Scientist: A tryptophan on a loop stands out at this site on the target, a RiboL-PSP-HEPN domain-containing protein from Brevundimonas.

The target sequence is: MKTYAEALEPDARYRIVMTDDPVDGLRPLSFRDHYDMVADLELPAGAPDVVVRIYARALNALIYGWLDYELMVVAAGQALASLEFALKTRLGADAKKMPGLARRLGYAVDRNILSPPQKSQWGDDHQLLVHIRNEIAHGSEHVYPPNLAAIIFDRCRALICELNDLPAPNLRQR

The starting minibinder, 69 residues long, is: MNEILARFLGKNNKELVDLAKELAEKVENGEDYKEVAEKLAKAQREFAKKNGIKSEGFDRYIDVTTFIQ

Modelled complex:
């Protein structure tokens, strides 16, 4: 637990986190940099209200990961919970037949509700999210750095958008 | 350690780990870290490209902190 003196200070691990500023070059990360990254991960309008509320909770936890680096894993868990809720809502009664994130994602792909995931050297986005969700559910001992958290949020957001027939958010930011 | 997470974080990438350790040492000692930070940023971008990491926020953080703890 953070001490009273530590509670409002930036987490000490940010001393060695840098950012590559187009104007100033490489420099230590500021809270403004972290906040702006979080703000760019917002959902567009049009997702179901409960999904939006859970996802907003996750974004707020991510903001305060500035004060406690361990909140990144808490935030990631809530982002995944918003995706699971979006899947449950979209799949309706069929969600009860397909318990768990892996089966629901697979079922949504099989029914052409979601596009097949892109593959990479480490697997695919669905395998990553399922693995992280299972890790968090069993209690994660790992520290989740903000660049990993950004990937998790971006992938959750993209899938939530696709489930709700919203424009893909990362097309404008390639 | 989860193998997928380790690959995503670059923990099995010796160059990233070594540069991250050097950066942390220079920051702790109050030394000029600019050259090491530039090398780390370049290595991280190449890692992301090679592994198909196309995340909005990934490149905003030059951070392999989990390798130093």
């Amino acid at each position: 637990m953070k001490t009273y003196a530590e509670a409002l200070e930036p987490d000490a691990r940010y001393r060695i986190v840098m950012t590559d500023d187009p104007v100033d070059g490489l420099r230590p990360l500021s809270f403004r940099d972290h906040y702006d990254m979080v703000a760019d991960l917002e959902l567009p309008a049009g997702a179901p209200d409960v999904v939006v509320r859970i996802y907003a909770r996750a974004l707020n936890a991510l903001i305060y990961g500035w004060l406690d680096y361990e909140l990144m894993v808490v935030a990631a868990g809530q982002a995944l919970a918003s995706l699971e809720f979006a899947l449950k809502t979209r799949l309706g009664a069929d969600a009860k037949k397909m318990p768990g994130l892996a089966r629901r994602l697979g079922y949504a792909v099989d029914r052409n509700i979601l596009s097949p995931p892109q593959k990479s050297q480490w697997g695919d986005d669905h395998q990553l999210l399922v693995h992280i969700r299972n890790e968090i559910a069993h209690g994660s001992e790992h520290v989740y750095p903000p660049n990993l958290a950004a990937i998790i949020f971006d992938r959750c957001r993209a899938l939530i958008c696709e489930l709700n027939d919203l424009p893909a958010p990362n097309l404008r930011q390639r | 350690m989860n193998e997928i997470l380790a690959r995503f974080l670059g923990k099995n990438n010796k160059e990233l780990v070594d540069l991250a350790k050097e950066l942390a040492e220079k920051v702790e000692n109050g030394e000029d870290y600019k050259e090491v930070a530039e090398k780390l940023a370049k290595a991280q971008r190449e890692f992301a490209k090679k592994n198909g990491i196309k995340s909005e926020g990934f490149d905003r953080y030059i951070d392999v902190t989990t390798f130093i703890q």

How do they meet?

Colleague: Every structure and outcome here is a computed prediction, not a measurement. The binder's first helix lies against that tryptophan, Trp122, and nearby target helices. Helices 2 and 3 cover target Ile16, Met18 and Leu26, while helices 4 and 5 and their connecting loop reach target Asp40, Asn147 and Tyr69. Each variant is compared with its parent, the best binder so far.

Scientist: What happens with methionine 1 to alanine and asparagine 51 to aspartate?

Colleague: A predicted loss. The binder's first residue stops resting on target His142. Asp51, in helix 3, stays against target Trp122 and adds a backbone hydrogen bond, but binder Arg7 loses its bond to target Gln121. Either swap could be responsible.

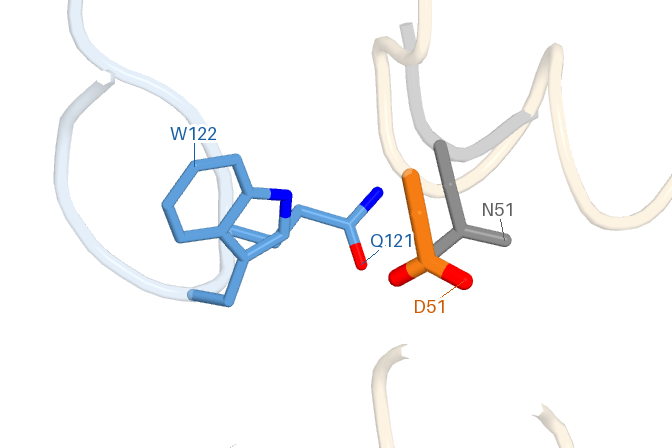
Asparagine 51 to aspartate beside target Gln121 and Trp122, with the old side chain gray, the new one orange and target residues blue. Only one of the repeated predictions is pictured each time, with dashes for its possible hydrogen bonds; the text goes by what most predictions agree on, which may be fewer bonds.

Scientist: And alanine 37 to tryptophan with serine 55 to alanine?

Colleague: The predicted loss is large. In the parent, Ala37 in helix 3 touches target Leu26, and Ser55 in helix 4 hydrogen-bonds to the backbone of target Ala150 and Ile151. The variant cannot be placed reliably, so crowding by tryptophan and the missing hydroxyl are only possible explanations.

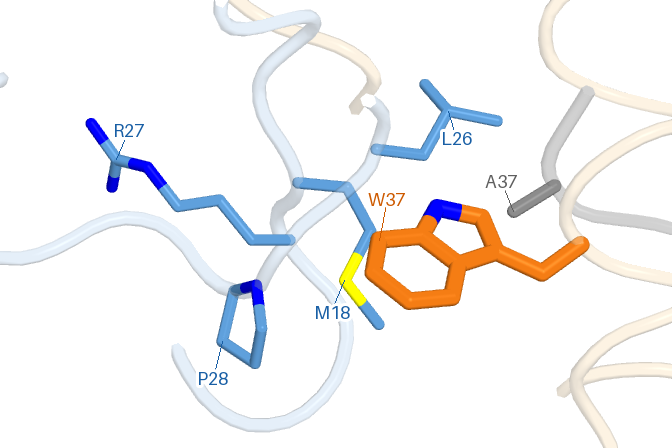
Alanine 37 to tryptophan, with target Met18, Leu26 and Pro28.

Scientist: What about isoleucine 4 to leucine and leucine 23 to tyrosine?

Colleague: That gives a predicted gain, and both carry forward. Leu4 keeps helix 1 against target Trp122 and His131 and also reaches Gln127 and Leu128. In helix 2, Tyr23 retains target Met18 and adds packing and a hydrogen bond to the backbone of target Ile16. Broader contact at either position may help.

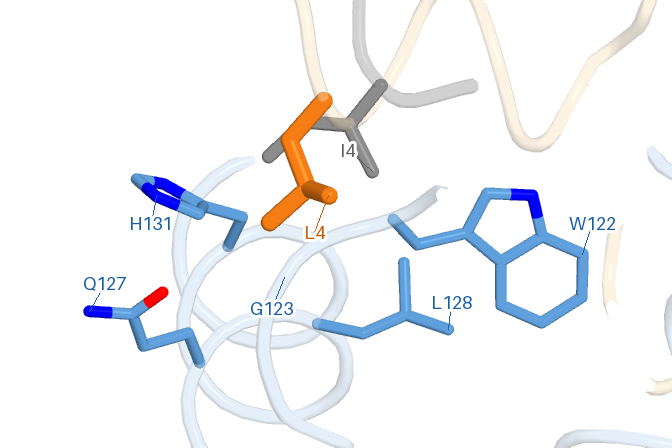
Isoleucine 4 to leucine, with target Trp122, Gln127, Leu128 and His131.

Scientist: How does threonine 65 to asparagine fare?

Colleague: It brings a predicted gain and joins the parent. In helix 5, threonine hydrogen-bonds to target Tyr69. Asparagine still touches that ring but bonds to the backbone of target Arg13, which its longer amide side chain may be better placed to reach.

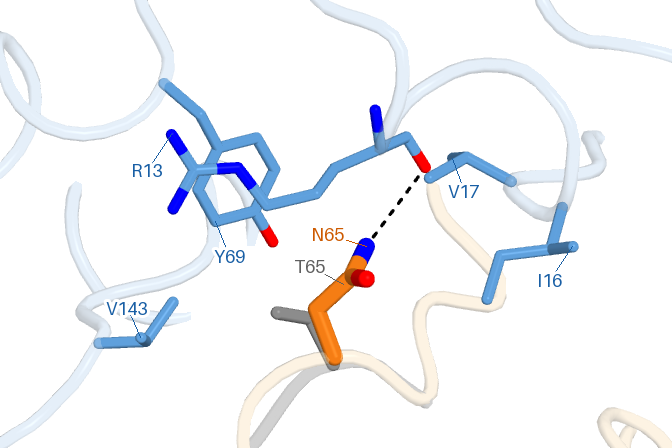
Threonine 65 to asparagine, with target Arg13, Ile16 and Tyr69.

Scientist: And glycine 57 to tyrosine?

Colleague: A predicted gain, so tyrosine stays. Glycine in helix 4 only grazes the surface, whereas the ring lies against target Asn147, Ala150, Ile151 and Leu171, and the residue hydrogen-bonds to target Asp154. Filling that space apparently outweighs a few contacts lost by its neighbours.

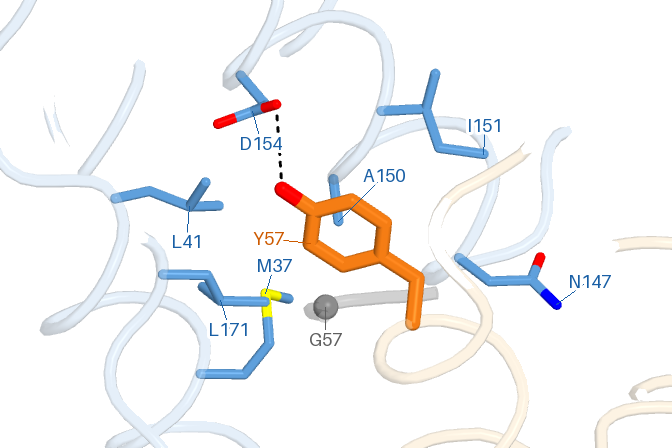
Glycine 57 to tyrosine, with target Ala150, Ile151, Asp154 and Leu171.

Scientist: What comes of arginine 60 to leucine with aspartate 63 to lysine?

Colleague: A large predicted loss. Leucine in helix 4 cannot replace arginine's salt bridge to target Asp40. In the following loop, lysine gives up aspartate's hydrogen bond to target Tyr69 and touches target Asn147 instead. Both polar links may matter, but their effects are mixed here.

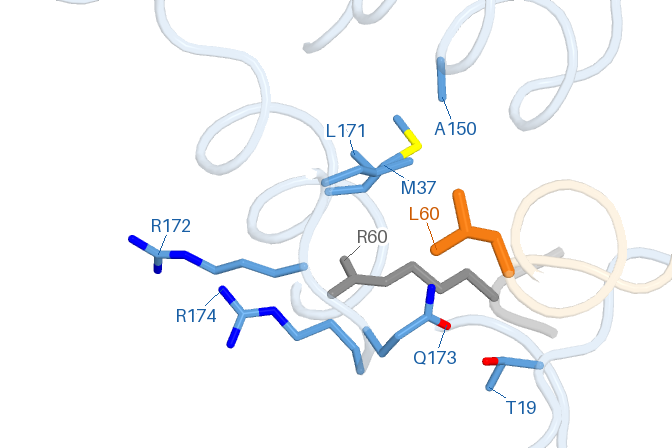
Arginine 60 to leucine, with target Thr19, Met37 and Arg174.

Scientist: How about asparagine 12 to lysine and asparagine 65 to threonine?

Colleague: Together they give a predicted loss. Loop position 12 has no lasting target contact either way. Restoring Thr65 removes the bond to the backbone of target Arg13, the likelier cause given the earlier single swap there.

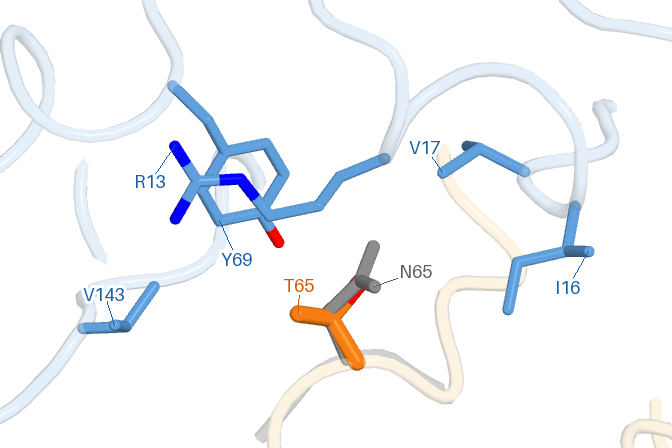
Asparagine 65 to threonine, with target Arg13, Tyr69 and Val143.

Scientist: And arginine 45 to valine with aspartate 59 to leucine?

Colleague: The result is a predicted loss. Both positions face target Asp20. Leu59 in helix 4 removes a negative charge beside it and keeps the backbone bonds, but Val45 in helix 3 forfeits a salt bridge to it. Losing that attraction may cost more than easing the repulsion returns.

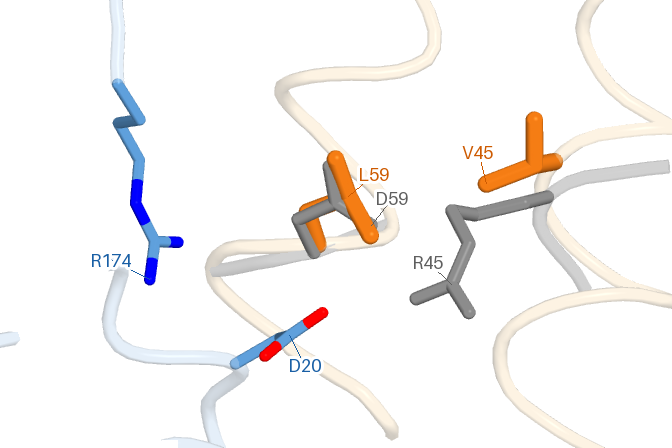
Aspartate 59 to leucine and arginine 45 to valine, with target Asp20 and Arg174.

Scientist: What does isoleucine 62 to tryptophan do?

Colleague: It causes a large predicted loss. This loop residue keeps its backbone pairing with target Met18 and even adds target Leu26, so local contacts don't explain the result. Perhaps the bulk disturbs the overall fit, since contacts in and near binder helix 1 disappear.

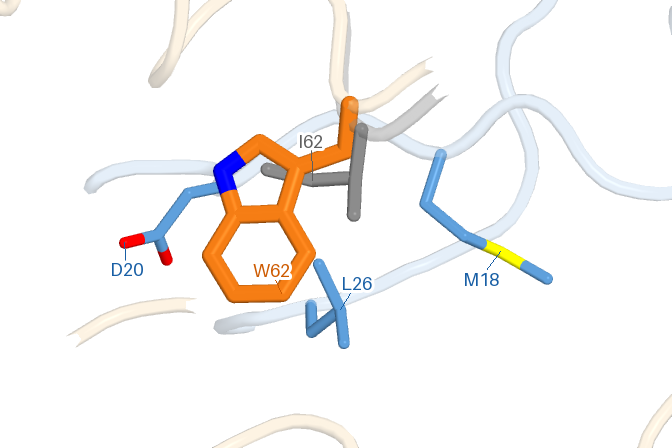
Isoleucine 62 to tryptophan, with target Met18, Asp20 and Leu26.

Scientist: And asparagine 65 to tyrosine?

Colleague: A predicted loss. The ring touches target Arg13, Tyr69 and Val143 but, like threonine, makes no bond to the Arg13 backbone. That hydrogen bond seems more useful here than extra surface.

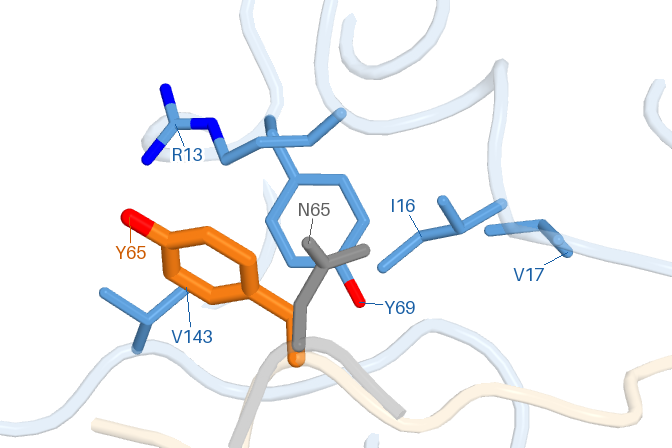
Asparagine 65 to tyrosine, with target Arg13, Tyr69 and Val143.

Scientist: What about isoleucine 53 to methionine and phenylalanine 58 to leucine?

Colleague: This pair yields a predicted loss. Ile53, in a loop, sits against target Trp122 and Ile151, while the more flexible methionine holds neither. Leu58 in helix 4 settles against target Asn147, but binder Phe8 leaves target Trp122. Looser packing around the tryptophan is a plausible cause.

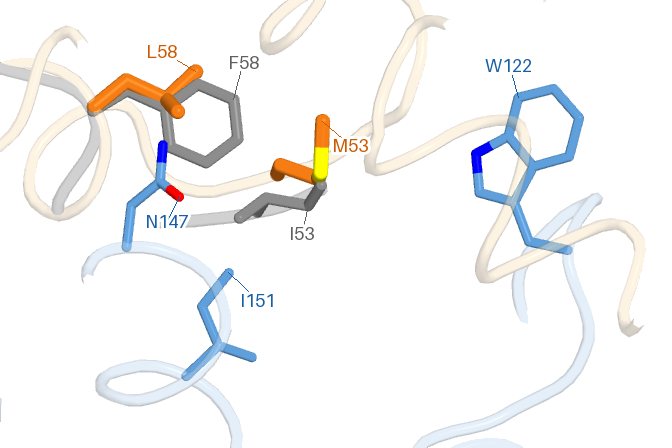
Isoleucine 53 to methionine and phenylalanine 58 to leucine, with target Trp122, Asn147 and Ile151.

Scientist: How does glutamate 56 to tyrosine fare?

Colleague: It comes out as a predicted loss. This helix 4 position trades target Leu171 for Pro22, Arg172 and Gln173, including a backbone pairing with Arg172. Meanwhile binder Leu5 and Leu9 leave target His142. These mixed changes offer no clear explanation.

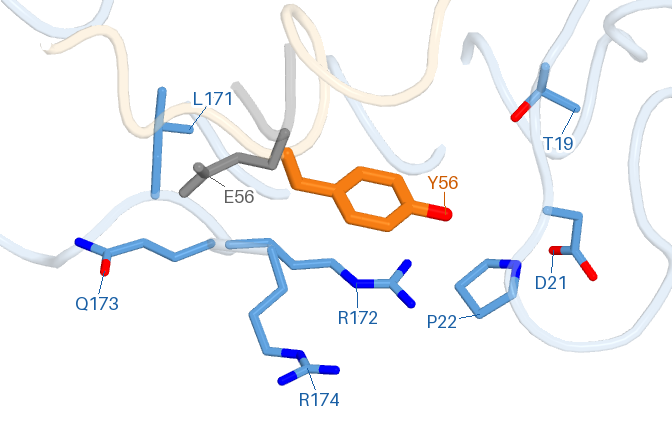
Glutamate 56 to tyrosine, with target Pro22, Leu171, Arg172 and Gln173.

Scientist: And arginine 60 to asparagine with asparagine 65 to aspartate?

Colleague: There the predicted loss is large. Asn60 keeps its backbone bond to target Thr19 but lacks the charge for a salt bridge to target Asp40. Asp65 loses the bond to target Arg13, perhaps because a carboxylate cannot donate a hydrogen to a backbone carbonyl. Neither swap can be blamed alone.

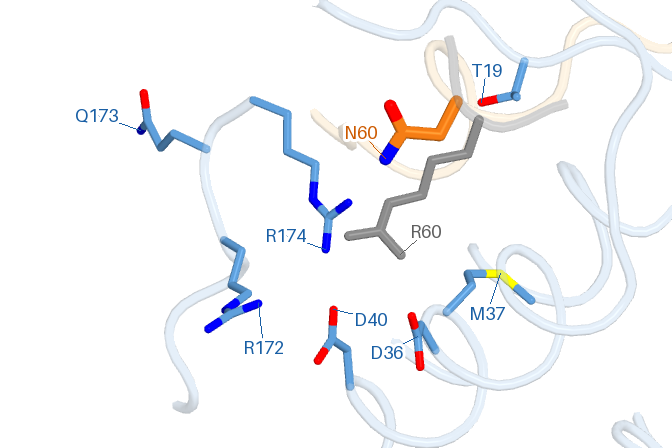
Arginine 60 to asparagine, with target Thr19, Met37 and Asp40.

Scientist: What happens with leucine 4 to alanine?

Colleague: The prediction is essentially unchanged, and the parent keeps leucine. Alanine loses target His131 and only brushes target Trp122, so this packing appears dispensable. That hints that Tyr23 matters more in the earlier pair, though it is never tested alone.

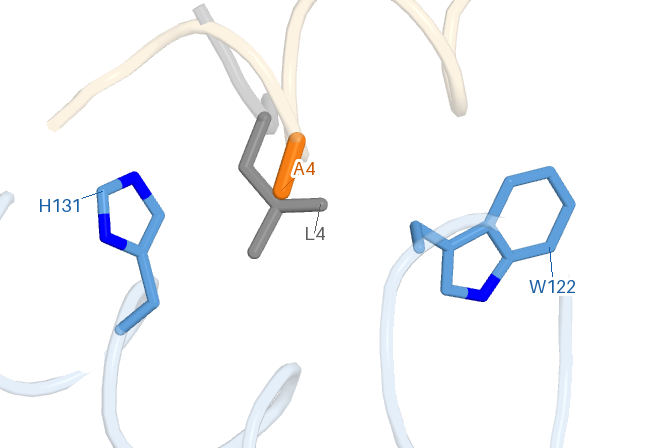
Leucine 4 to alanine, with target Trp122 and His131.

Scientist: How about arginine 7 to tyrosine and aspartate 63 to leucine?

Colleague: A large predicted loss. Arg7 in helix 1 only skims target Trp122, whereas Tyr7 meets target Pro145, Asn147 and Leu148 as the whole binder shifts. Leu63 loses the hydrogen bond to target Tyr69. The ring might pull the binder out of place, or the missing bond might let it slide.

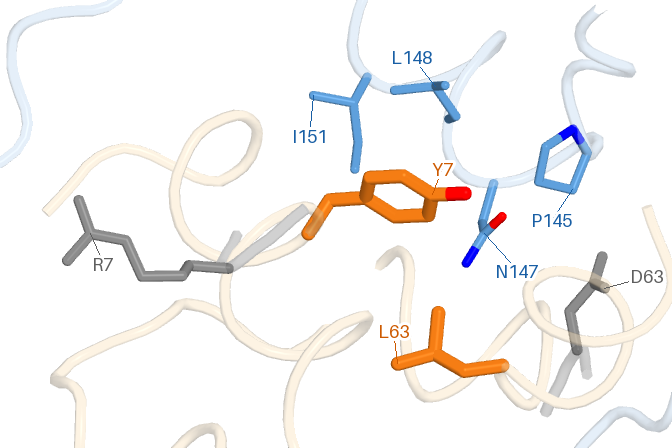
Aspartate 63 to leucine and arginine 7 to tyrosine, with the old binder overlaid on the new pose near target Pro145, Asn147 and Leu148.

Scientist: And asparagine 2 to serine with valine 64 to alanine?

Colleague: That is a predicted gain, and both enter the parent. At the start of helix 1, Asn2 offers a backbone bond to target His142, while Ser2 hydrogen-bonds to both target Glu135 and His142. In helix 5, Ala64 still touches target Ile16 and now pairs with its backbone. Smaller side chains may allow a closer approach at either place.

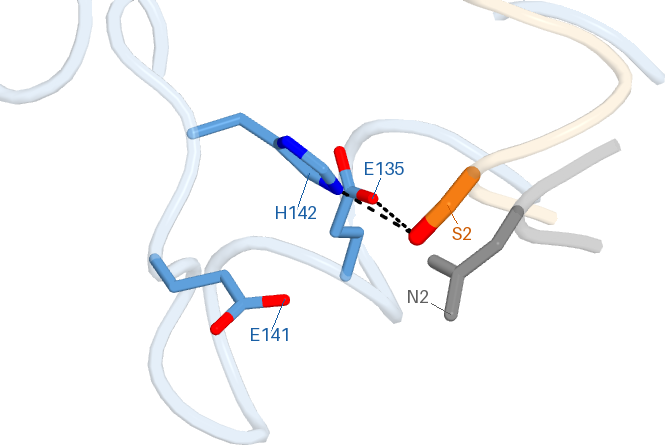
Asparagine 2 to serine, with target Glu135 and His142.

Scientist: What does aspartate 63 to asparagine do?

Colleague: It produces a large predicted loss. Although nearly the same size, asparagine loses the hydrogen bond to target Tyr69 and hardly reaches target Ile16 and Val17. The charged carboxylate is probably the better acceptor for the tyrosine hydroxyl, which also fits the lysine and leucine variants.

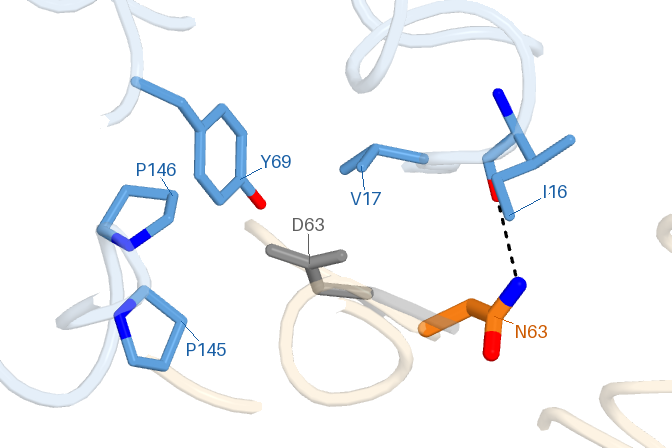
Aspartate 63 to asparagine, with target Ile16, Val17 and Tyr69.

Scientist: Which design is best overall?

Colleague: The one carrying Ser2, Leu4, Tyr23, Tyr57, Ala64 and Asn65, a large predicted gain over the start.

Its sequence is: MSELLARFLGKNNKELVDLAKEYAEKVENGEDYKEVAEKLAKAQREFAKKNGIKSEYFDRYIDANTFIQ

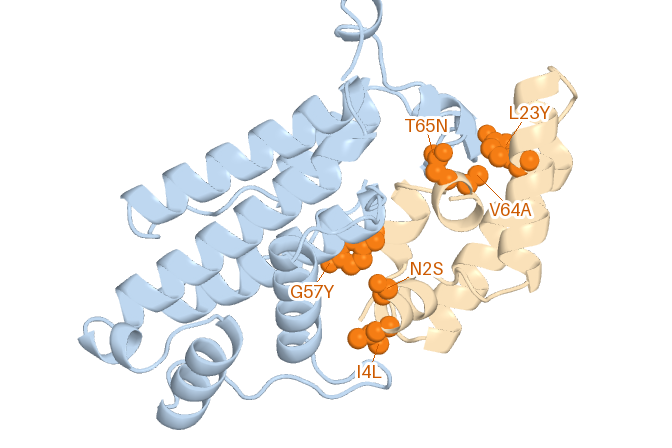
The final complex, with the target pale blue, the binder pale orange and side chains that differ from the start as orange spheres.

Scientist: So what does this target want from a binder?

Colleague: The predictions favor precise polar contacts from helix 4 through helix 5. Single swaps support aspartate at binder position 63 for target Tyr69, asparagine at 65 for the backbone of target Arg13, and tyrosine at 57 against target Ile151 and Asp154. Paired swaps suggest, less firmly, arginines at 60 and 45 for target Asp40 and Asp20, serine at 2, alanine at 64, tyrosine at 23 and isoleucine at 53.

Binder Phe8 beside target Trp122 and binder Tyr61 beside target Met37 and His34 also carry the modelled interface, though neither is varied. Position 4 tolerates a smaller side chain. The predictions favor keeping isoleucine at 62, paired with the backbone of target Met18, and avoiding tryptophan there and possibly at 37. They also argue against removing the charge at 63, or trading the salt bridges and the hydrogen bond at 65 for more hydrophobic side chains.